Designing an antibody Fv against a HypC family chaperone

The target is a bacterial hydrogenase formation chaperone of the HypC/HybG/HupF family. Its site is largely nonpolar and combines the N-terminal segment, neighboring strands, and a C-terminal helix with a short tail.

Target sequence: MCLAIPGQIKKINKDKAEVDFSGIRREISLILVTGAKVGDFVLAHAGIAIAKVDKKDAKEIIKMAGGL

Starting Fv: VH: EVQLVESGGGLVQPGGSLRLSCAASGFTSNFNQMNWVRQAPGKGLEWVSYIFLKSKIIYYADSVKGRFTISRDNAKNSLYLQMNSLRAEDTAVYYCARNTYKKTGKGAFKIIEYWGQGTLVTVSS VL: DIVMTQSPLSLPVTPGEPASISCRSSQSLLDIFGHKLLDWYLQKPGQSPQLLIYLASNRASGVPDRFSGSGSGTDFTLKISRVEAEDVGVYYCMQDILGITFGQGTRLEIK

Computed backbone of the complex, before any changes:
């Protein structure tokens, strides 16, 4: 699995979202996750959100990845 | 120094159960991915399962789905594999493996880098 | 899921000569940022696997520069510019897209 840092959903249009990965915005498919809302954090791979990540976990992952 | 030590392997009859353990030392992050990878005698590597993001994300190979359960105890820095309904084709050396983060270009990636010595599971009548 | 096919499965090489191992995936291994999600491992006789190359072309720490990786989308190559005796073992390619798949392995032997 490719680990990108979690991205925050900024906008949703149907089954797709604009997601902000620490300043880099990309269109991500939400087809594999349910109940995603603007402000939620997701992990993405190959242009598809593969998991929702709660805010506390997202902050810890971003901290750990930034400490590399 | 990072070390992974597997235990719990042995001889078991088809249909039986076995629980493998992996003791990890030299690192403590609850978010690092940990894996079970097996190798049948004389054969290649076959991924079995991984767990990460504490225990929120778990995947299994199709060949073990429904029979094997991966878990971790973050306080003990330990990884487990509960193997039920064992079959002859599950005979293998089982490796515990852990990812590290690697930077390249535009991101950080989890790459499997640390491996234990393996523990042998033999399933035979 | 994703099938990883290596060739050759057996590779006898004269010491000092180059070697090349091919890995083909049934689906593209590119991520949305253009990274090639293909790793190479070496398992020396009697040892656990060790990381050689990650993300198609990056050498892991301590790996000699005679090892190099390249590839695109579905076709990847590991090259050894001059094979040494210590390079004997089984080489595996691996992908990690929602689950992990290894190639069948390529056994490199000194002839």
């Amino acid at each position: 699995m490719c680990l990108a840092i979690p991205g925050q959903i900024k906008k949703i249009n149907k089954d797709k979202a604009e997601v902000d990965f620490s300043g880099i915005r990309r269109e991500i498919s939400l087809i594999l996750v349910t109940g995603a809302k603007v402000g939620d954090f997701v992990l993405a791979h190959a242009g598809i959100a593969i998991a929702k990540v709660d805010k506390k976990d997202a902050k810890e992952i971003i901290k750990m990845a930034g400490g590399l | 120094e990072v070390q992974l030590v597997e235990s719990g392997g042995g001889l078991v009859q088809p249909g039986g159960s076995l629980r493998l353990s992996c003791a990890a030392s030299g690192f403590t992050s609850n978010f690092n991915q940990m894996n079970w990878v097996r190798q049948a005698p004389g054969k290649g590597l076959e991924w079995v399962s991984y767990i990460f993001l504490k225990s929120k994300i778990i995947y299994y190979a199709d060949s073990v789905k429904g029979r094997f359960t991966i878990s971790r105890d973050n306080a003990k820095n330990s990884l487990y594999l509960q193997m039920n309904s064992l079959r002859a084709e599950d005979t293998a050396v089982y490796y515990c493996a852990r990812n590290t983060y690697k930077k390249t270009g535009k991101g950080a990636f989890k790459i499997i880098e640390y491996w234990g010595q393996g523990t042998l599971v033999t399933v035979s009548s | 899921d994703i099938v990883m096919t290596q060739s050759p499965l057996s590779l006898p090489v004269t010491p000092g000569e180059p070697a090349s191992i091919s890995c083909r995936s049934s689906q593209s291994l590119l991520d949305i940022f253009g990274h090639k999600l293909l790793d190479w491992y070496l398992q020396k006789p009697g040892q656990s696997p060790q990381l050689l190359i990650y993300l198609a072309s990056n050498r892991a720490s301590g790996v000699p520069d005679r090892f190099s990786g390249s590839g695109s989308g579905t076709d990847f190559t590991l090259k050894i510019s001059r094979v040494e005796a210590e390079d004997v073992g089984v080489y595996y390619c691996m992908q990690d897209i929602l689950g992990i798949t290894f190639g069948q392995g390529t056994r490199l032997e000194i002839k």

HC and LC mark the binder's heavy and light chains, each numbered sequentially. All structures are computed, and each outcome reflects how a prediction model rates the interface, not a measurement.

The starting Fv is the first template, meaning the best design so far. The first design changes HC Phe31 to Leu, HC Gly107 to Pro and LC Leu98 to Ile, and predicted affinity is higher. The proline reaches target Ala4 and Phe21, where glycine has no stable partner, so it may add nonpolar surface while stiffening the loop. HC Leu31 stays on the target helix but leaves Met64, and LC Ile98 only grazes the target. All three replacements enter the template.

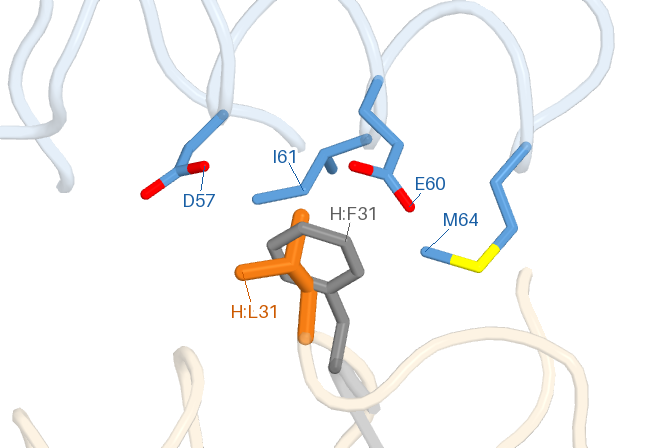
HC Phe31 (gray) to Leu (orange), with target Asp57, Glu60, Ile61 and Met64 (blue). These views use one predicted model apiece and draw its polar contacts as dashes; the text goes by what most predictions agree on, which may be fewer bonds.

Changing HC Leu31 to Tyr, HC Lys56 to Asn and HC Pro107 to Asn is expected to hurt. The tyrosine trades target Ile61 for Met64, and HC Asn56 loses a hydrogen bond to the backbone of target Lys52. HC Asn107 meets target Leu3 instead of Ala4 and Phe21, a patch that probably suits a polar amide poorly.

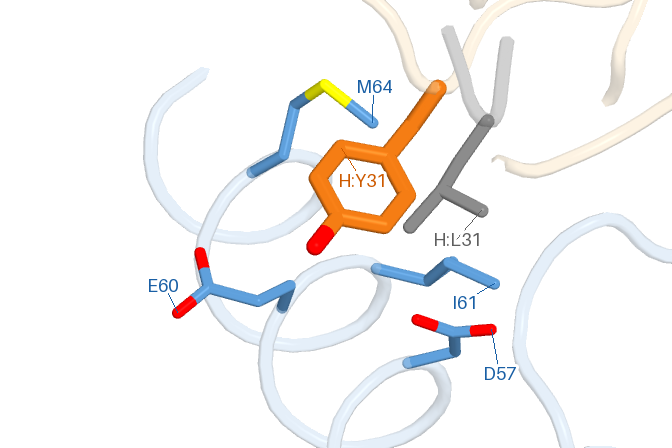
HC Leu31 to Tyr, with target Asp57, Glu60, Ile61 and Met64.

With HC Ser29 to Glu, HC Lys103 to Ile and LC Asp96 to Ser, predicted affinity is about the same, and the template stays. HC Glu29 still meets target Met64, while HC Ile103 exchanges target Gly66 and Leu68 for Ala65. LC Ser96 loses target Met1 but keeps a backbone hydrogen bond with Cys2, which may explain the tolerance there.

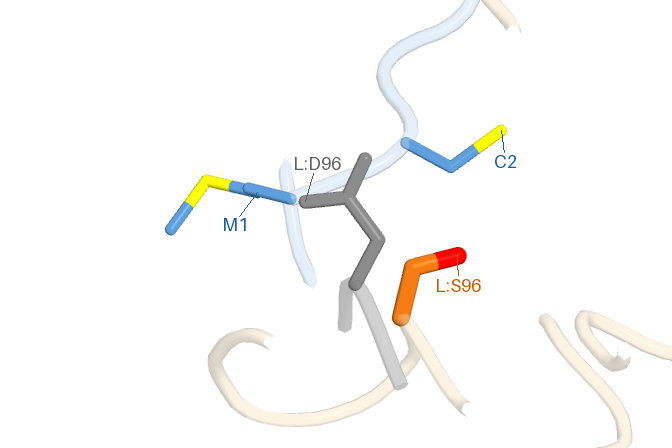
LC Asp96 to Ser, with target Met1 and Cys2.

The calculation favors HC Lys103 to Arg together with LC Asp96 to Lys, and both are carried forward. Arginine, with its broader hydrogen-bonding group, engages the target backbone at Leu68 as well as Gly66, plausibly securing the tail. LC Lys96 pairs with the backbone of target Met1 and gives up Cys2. Either replacement could supply the gain.

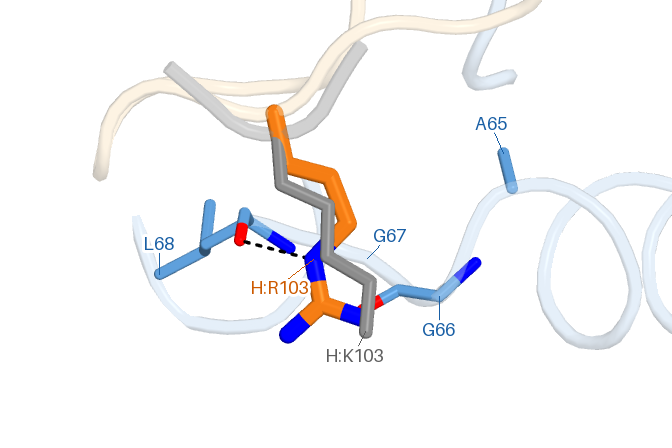
HC Lys103 to Arg, with target Ala65 through Leu68.

Predicted affinity is far lower with HC Leu31 to Asn, HC Gln33 to Met and HC Lys106 to Tyr. The model cannot place this binder reliably, so there are no new contacts to interpret. Of the replaced residues, only the leucine has substantial target contact, making lost helix packing a possible cause.

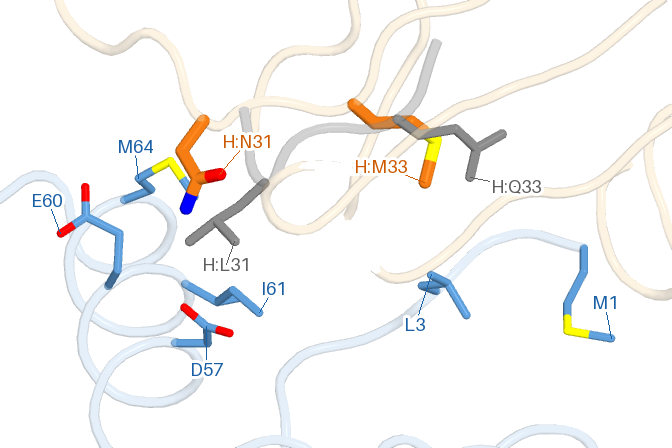
HC Leu31 to Asn and HC Gln33 to Met, with target Met1, Asp57, Glu60 and Ile61.

A design combining HC Ile57 to Asn, HC Thr104 to Tyr and HC Pro107 to Ile is strongly disfavored by the calculation. Its placement is also uncertain. The template's proline rests against target Leu3, Phe21, Ile24 and Leu68, while the other two positions only skim the surface, so losing the ring may matter most.

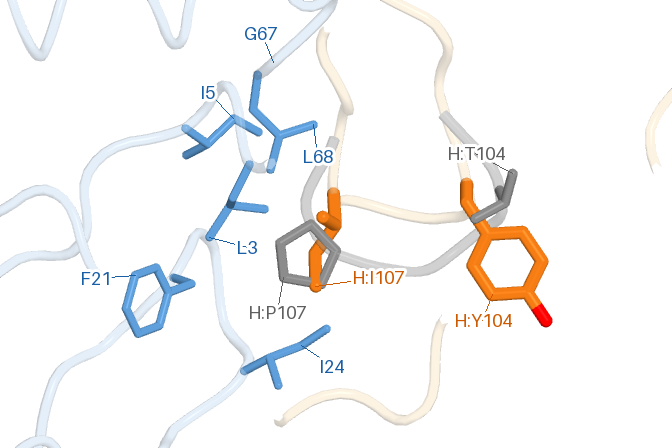
HC Pro107 to Ile and HC Thr104 to Tyr, with target Leu3, Phe21, Ile24 and Leu68.

Next come HC Lys110 to Gln, LC Ile32 to Phe and LC Ile98 to Phe, and predicted affinity is much higher. LC Phe32 loses a backbone hydrogen bond to target Arg26 but still lies against Arg26 and Gly47 and now reaches Ile28, suggesting that the larger ring fills this surface better. HC Gln110 exchanges packing on target Met1, Cys2 and Ala4 for a backbone hydrogen bond with Leu3. LC Phe98 has no lasting contact. The three join the template together, their contributions unresolved.

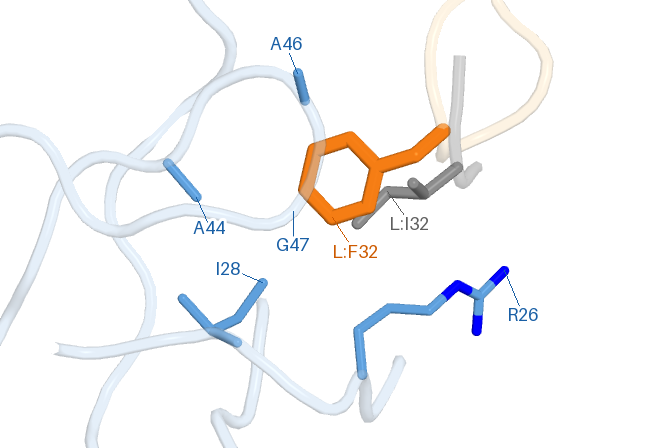
LC Ile32 to Phe, with target Arg26, Ile28 and Gly47.

Taking HC Leu31 to Phe and HC Pro107 to Val is expected to hurt considerably. The phenylalanine adds target Met64, but the valine meets only target Leu3, whereas proline in this template sits among Ile5, Phe21, Ile24 and Leu68. Valine is also nonpolar, so proline's shape and backbone restraint may be what count.

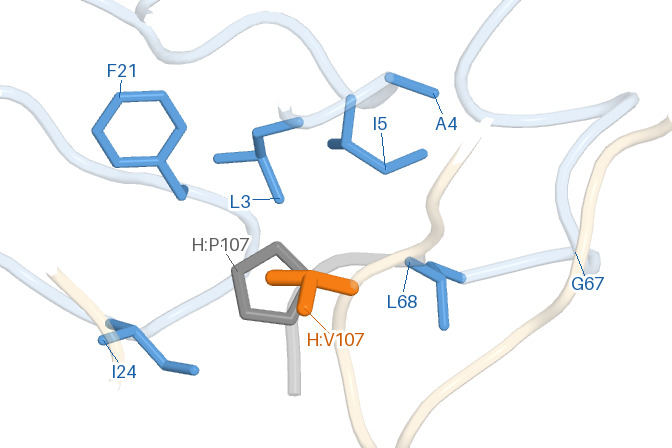
HC Pro107 to Val, with target Leu3, Ile5, Phe21, Ile24 and Leu68.

The calculation strongly disfavors HC Arg103 to Lys with HC Gly105 to Val and LC Phe32 to Ile. The lysine meets target Ala65 instead of the tail, and the isoleucine loses target Ile28 despite regaining the hydrogen bond to Arg26. The valine finds no stable partner, and HC Pro107 leaves target Ile24 and Leu68, suggesting a wider disturbance of the loop.

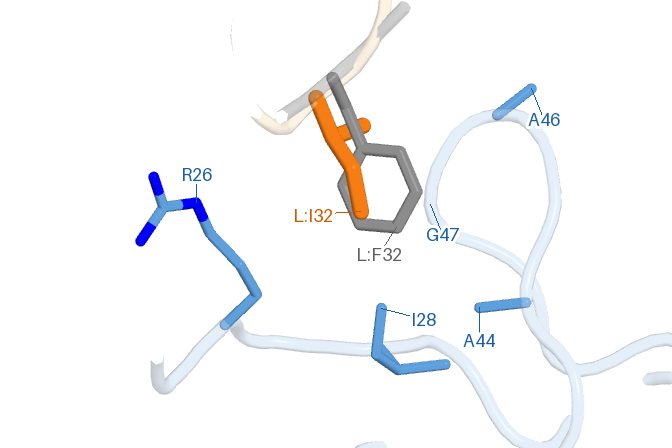
LC Phe32 to Ile, with target Arg26, Ile28 and Gly47.

For HC Phe109 to Tyr with HC Gln110 to Val, predicted affinity is much lower. Phenylalanine lies along target Cys2, Leu3 and Ala4, but tyrosine only brushes this segment, and valine loses the backbone hydrogen bond with Leu3. HC Arg103 and HC Pro107 also release target Leu68. The added hydroxyl or the branched valine may unseat the loop.

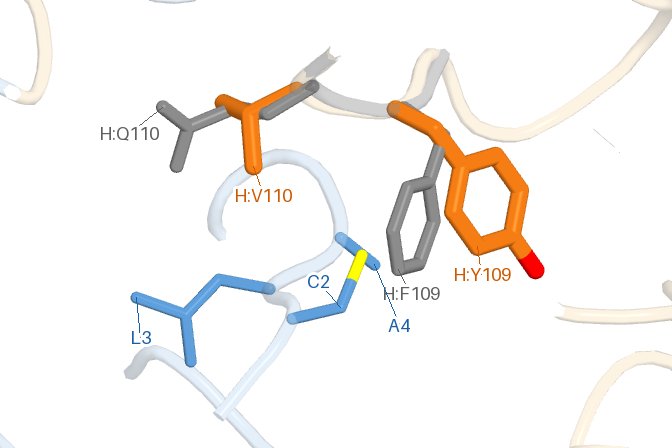
HC Phe109 to Tyr and HC Gln110 to Val, with target Cys2, Leu3 and Ala4.

Together, LC Phe32 to Gly, LC Ile97 to Thr and LC Ile100 to Tyr are expected to hurt greatly. Glycine makes a backbone hydrogen bond to target Arg26 but has no side chain to cover Arg26, Ile28 and Gly47, a likely cost. The threonine preserves a backbone bond to target His45, and the tyrosine makes no lasting contact. Nearby LC backbone bonds to target Met1 and Cys2 disappear.

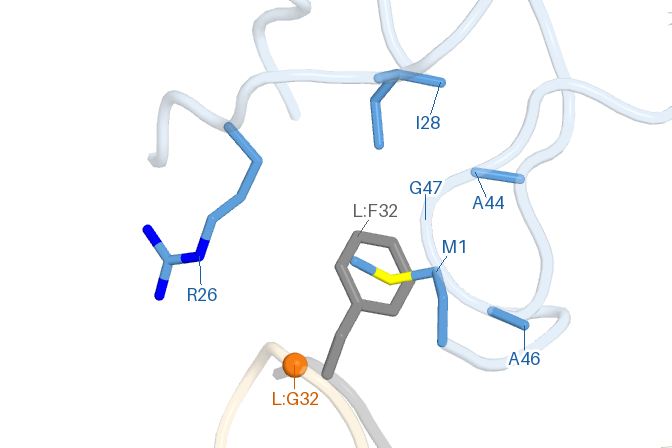
LC Phe32 to Gly, with target Arg26, Ile28 and Gly47.

Pairing HC Ile57 to Leu with HC Gly105 to Asn lowers predicted affinity. Both positions touch the target only lightly before and after, so their own contacts explain little. The cost may be indirect, since HC Tyr101 leaves target Met64, HC Pro107 leaves target Ile5, and HC Arg103 loses its hydrogen bond to the tail.

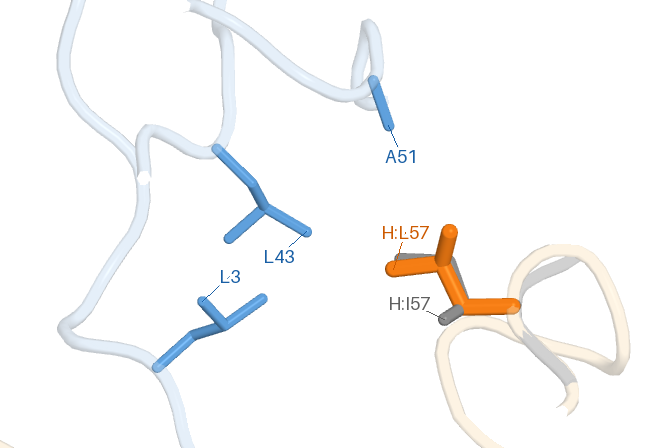
HC Ile57 to Leu, with target Leu3, Leu43 and Ala51.

The design with HC Leu31 to Pro and HC Tyr101 to Phe is disfavored by the calculation. Proline gives up leucine's packing against target Asp57, Glu60 and Ile61. Phenylalanine keeps most of tyrosine's partners but trades target Met64 for Ala4. Reduced coverage of the helix is a reasonable explanation.

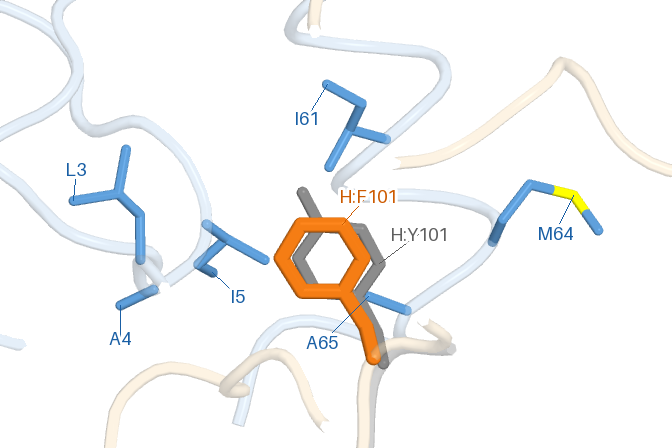
HC Tyr101 to Phe, with target Ala4, Ile5, Ile61, Met64 and Ala65.

When the replacements are HC Ser29 to Thr and HC Phe109 to Gly, predicted affinity is far lower. Threonine keeps the hydrogen bond to target Glu60 but loses Met64. Glycine removes the ring that covers target Cys2, Leu3 and Ala4, probably the larger loss, and HC Arg103 also parts from target Leu68.

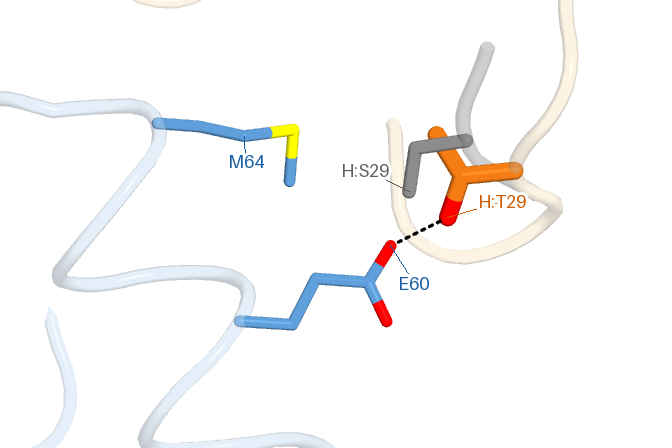
HC Ser29 to Thr, with target Glu60 and Met64.

Combining HC Leu31 to Ser, HC Tyr101 to Phe and HC Gly105 to Pro is expected to hurt substantially. Serine hydrogen-bonds to target Glu60 but covers less of the helix, and phenylalanine again lacks target Met64. The new proline has no stable contact and may redirect the loop, whose hydrogen bonds to target Gly67 and Leu68 vanish.

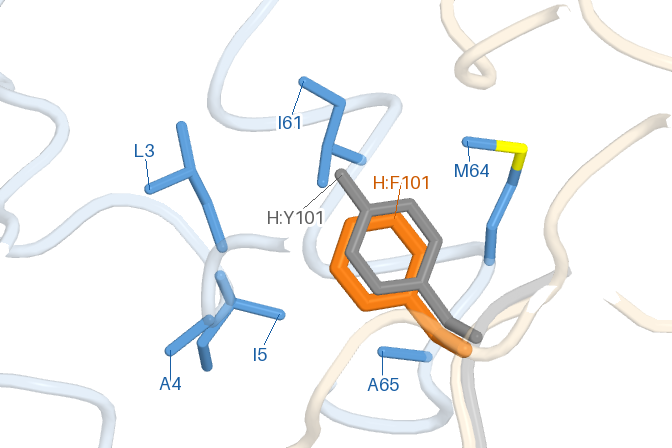
HC Tyr101 to Phe, with target Ile5, Ile61, Met64 and Ala65.

HC Tyr50 to Val with HC Tyr101 to Lys is heavily disfavored by the calculation, and no dependable complex emerges. In the template, HC Tyr50 rests on target Met1 and hydrogen-bonds to its backbone, while HC Tyr101 bridges target Ile5 and the helix. A short valine and a charged lysine seem poor substitutes for these rings.

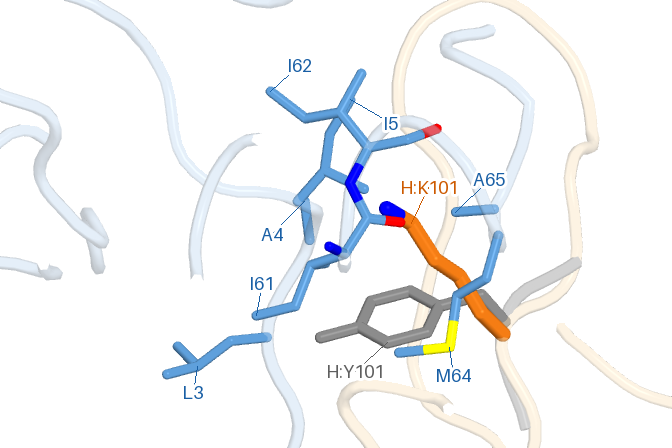
HC Tyr101 to Lys, overlaid on the template's pose, with target Ile5, Ile61, Met64 and Ala65.

Predicted affinity is much lower for HC Ser29 to Asn, HC Pro107 to Glu and LC Phe33 to Ile. Asparagine loses the hydrogen bond to target Glu60. Glutamate retains only target Ile24 from the nonpolar cluster, where its charge is probably unwelcome. Isoleucine meets target Leu3 in place of Ala4, Phe21 and Arg26.

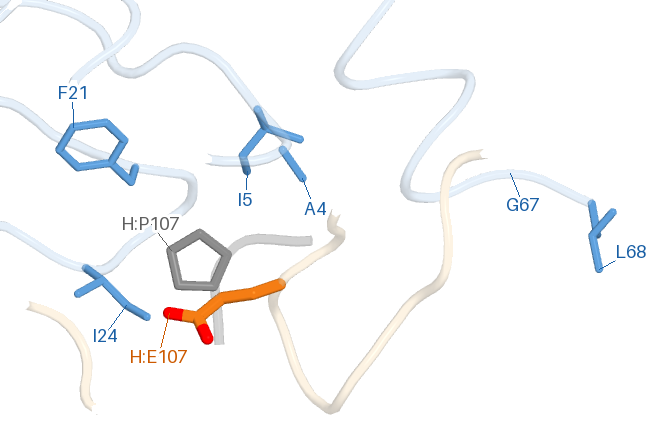
HC Pro107 to Glu, with target Ile5, Phe21, Ile24 and Leu68.

Changing HC Leu31 to Phe, HC Ile57 to Phe and HC Pro107 to Gly is expected to hurt markedly. HC Phe31 adds target Met64, and HC Phe57 settles against target Ile50 and Ala51, but glycine only grazes target Ile24. The added aromatic contacts apparently cannot make up for the vacated cluster.

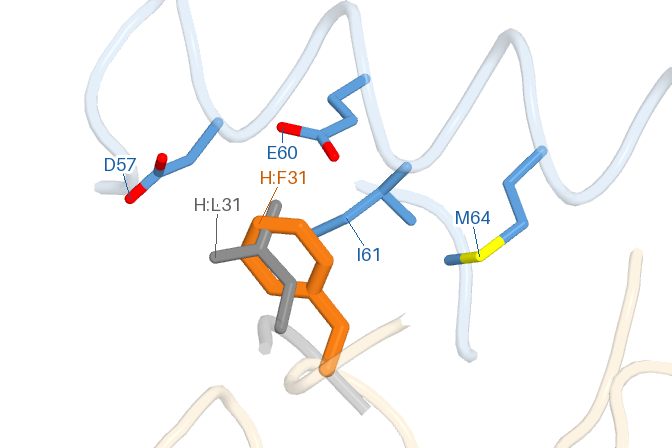
HC Leu31 to Phe, with target Asp57, Glu60, Ile61 and Met64.

The best design overall is the seventh, with a confidently modelled interface and much higher predicted affinity than the start. Its accumulated replacements are Leu31, Arg103, Pro107 and Gln110 in HC, and Phe32, Lys96 and Phe98 in LC.

Final Fv: VH: EVQLVESGGGLVQPGGSLRLSCAASGFTSNLNQMNWVRQAPGKGLEWVSYIFLKSKIIYYADSVKGRFTISRDNAKNSLYLQMNSLRAEDTAVYYCARNTYKRTGKPAFQIIEYWGQGTLVTVSS VL: DIVMTQSPLSLPVTPGEPASISCRSSQSLLDFFGHKLLDWYLQKPGQSPQLLIYLASNRASGVPDRFSGSGSGTDFTLKISRVEAEDVGVYYCMQKIFGITFGQGTRLEIK

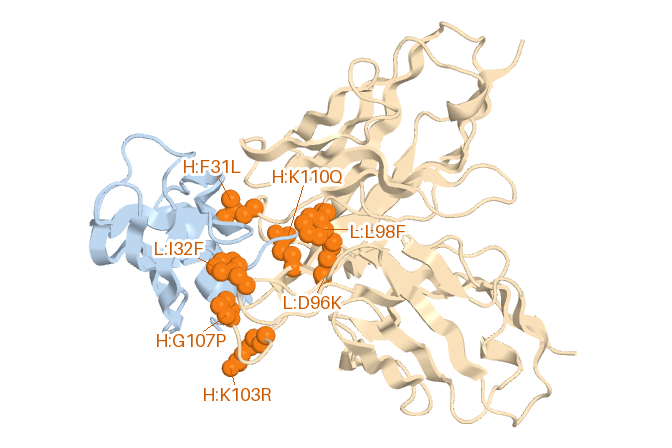
The final complex, with the target pale blue, the binder pale orange and side chains that differ from the start as orange spheres.

Because replacements come in groups, preferences at single positions remain inferences. The predictions favor an HC loop that spans both ends of the target: a compact Pro107 among target Ile5, Phe21, Ile24 and Leu68, an aromatic Phe109 along the N-terminal segment, Tyr101 against the helix, and Arg103 donating a hydrogen bond to the tail. Backbone pairing from HC Ala108, HC Gln110, LC Lys96 and LC Gly99 holds the target's N-terminal segment, with HC Tyr50 on Met1.

Around this core, they favor a nonpolar HC Leu31 on the helix and aromatic rings at LC positions 32 and 33 beside target Arg26. They disfavor designs that replace HC Pro107, enlarge HC Gly105, strip away the central aromatic rings, or put polar or charged groups against the target's nonpolar patches.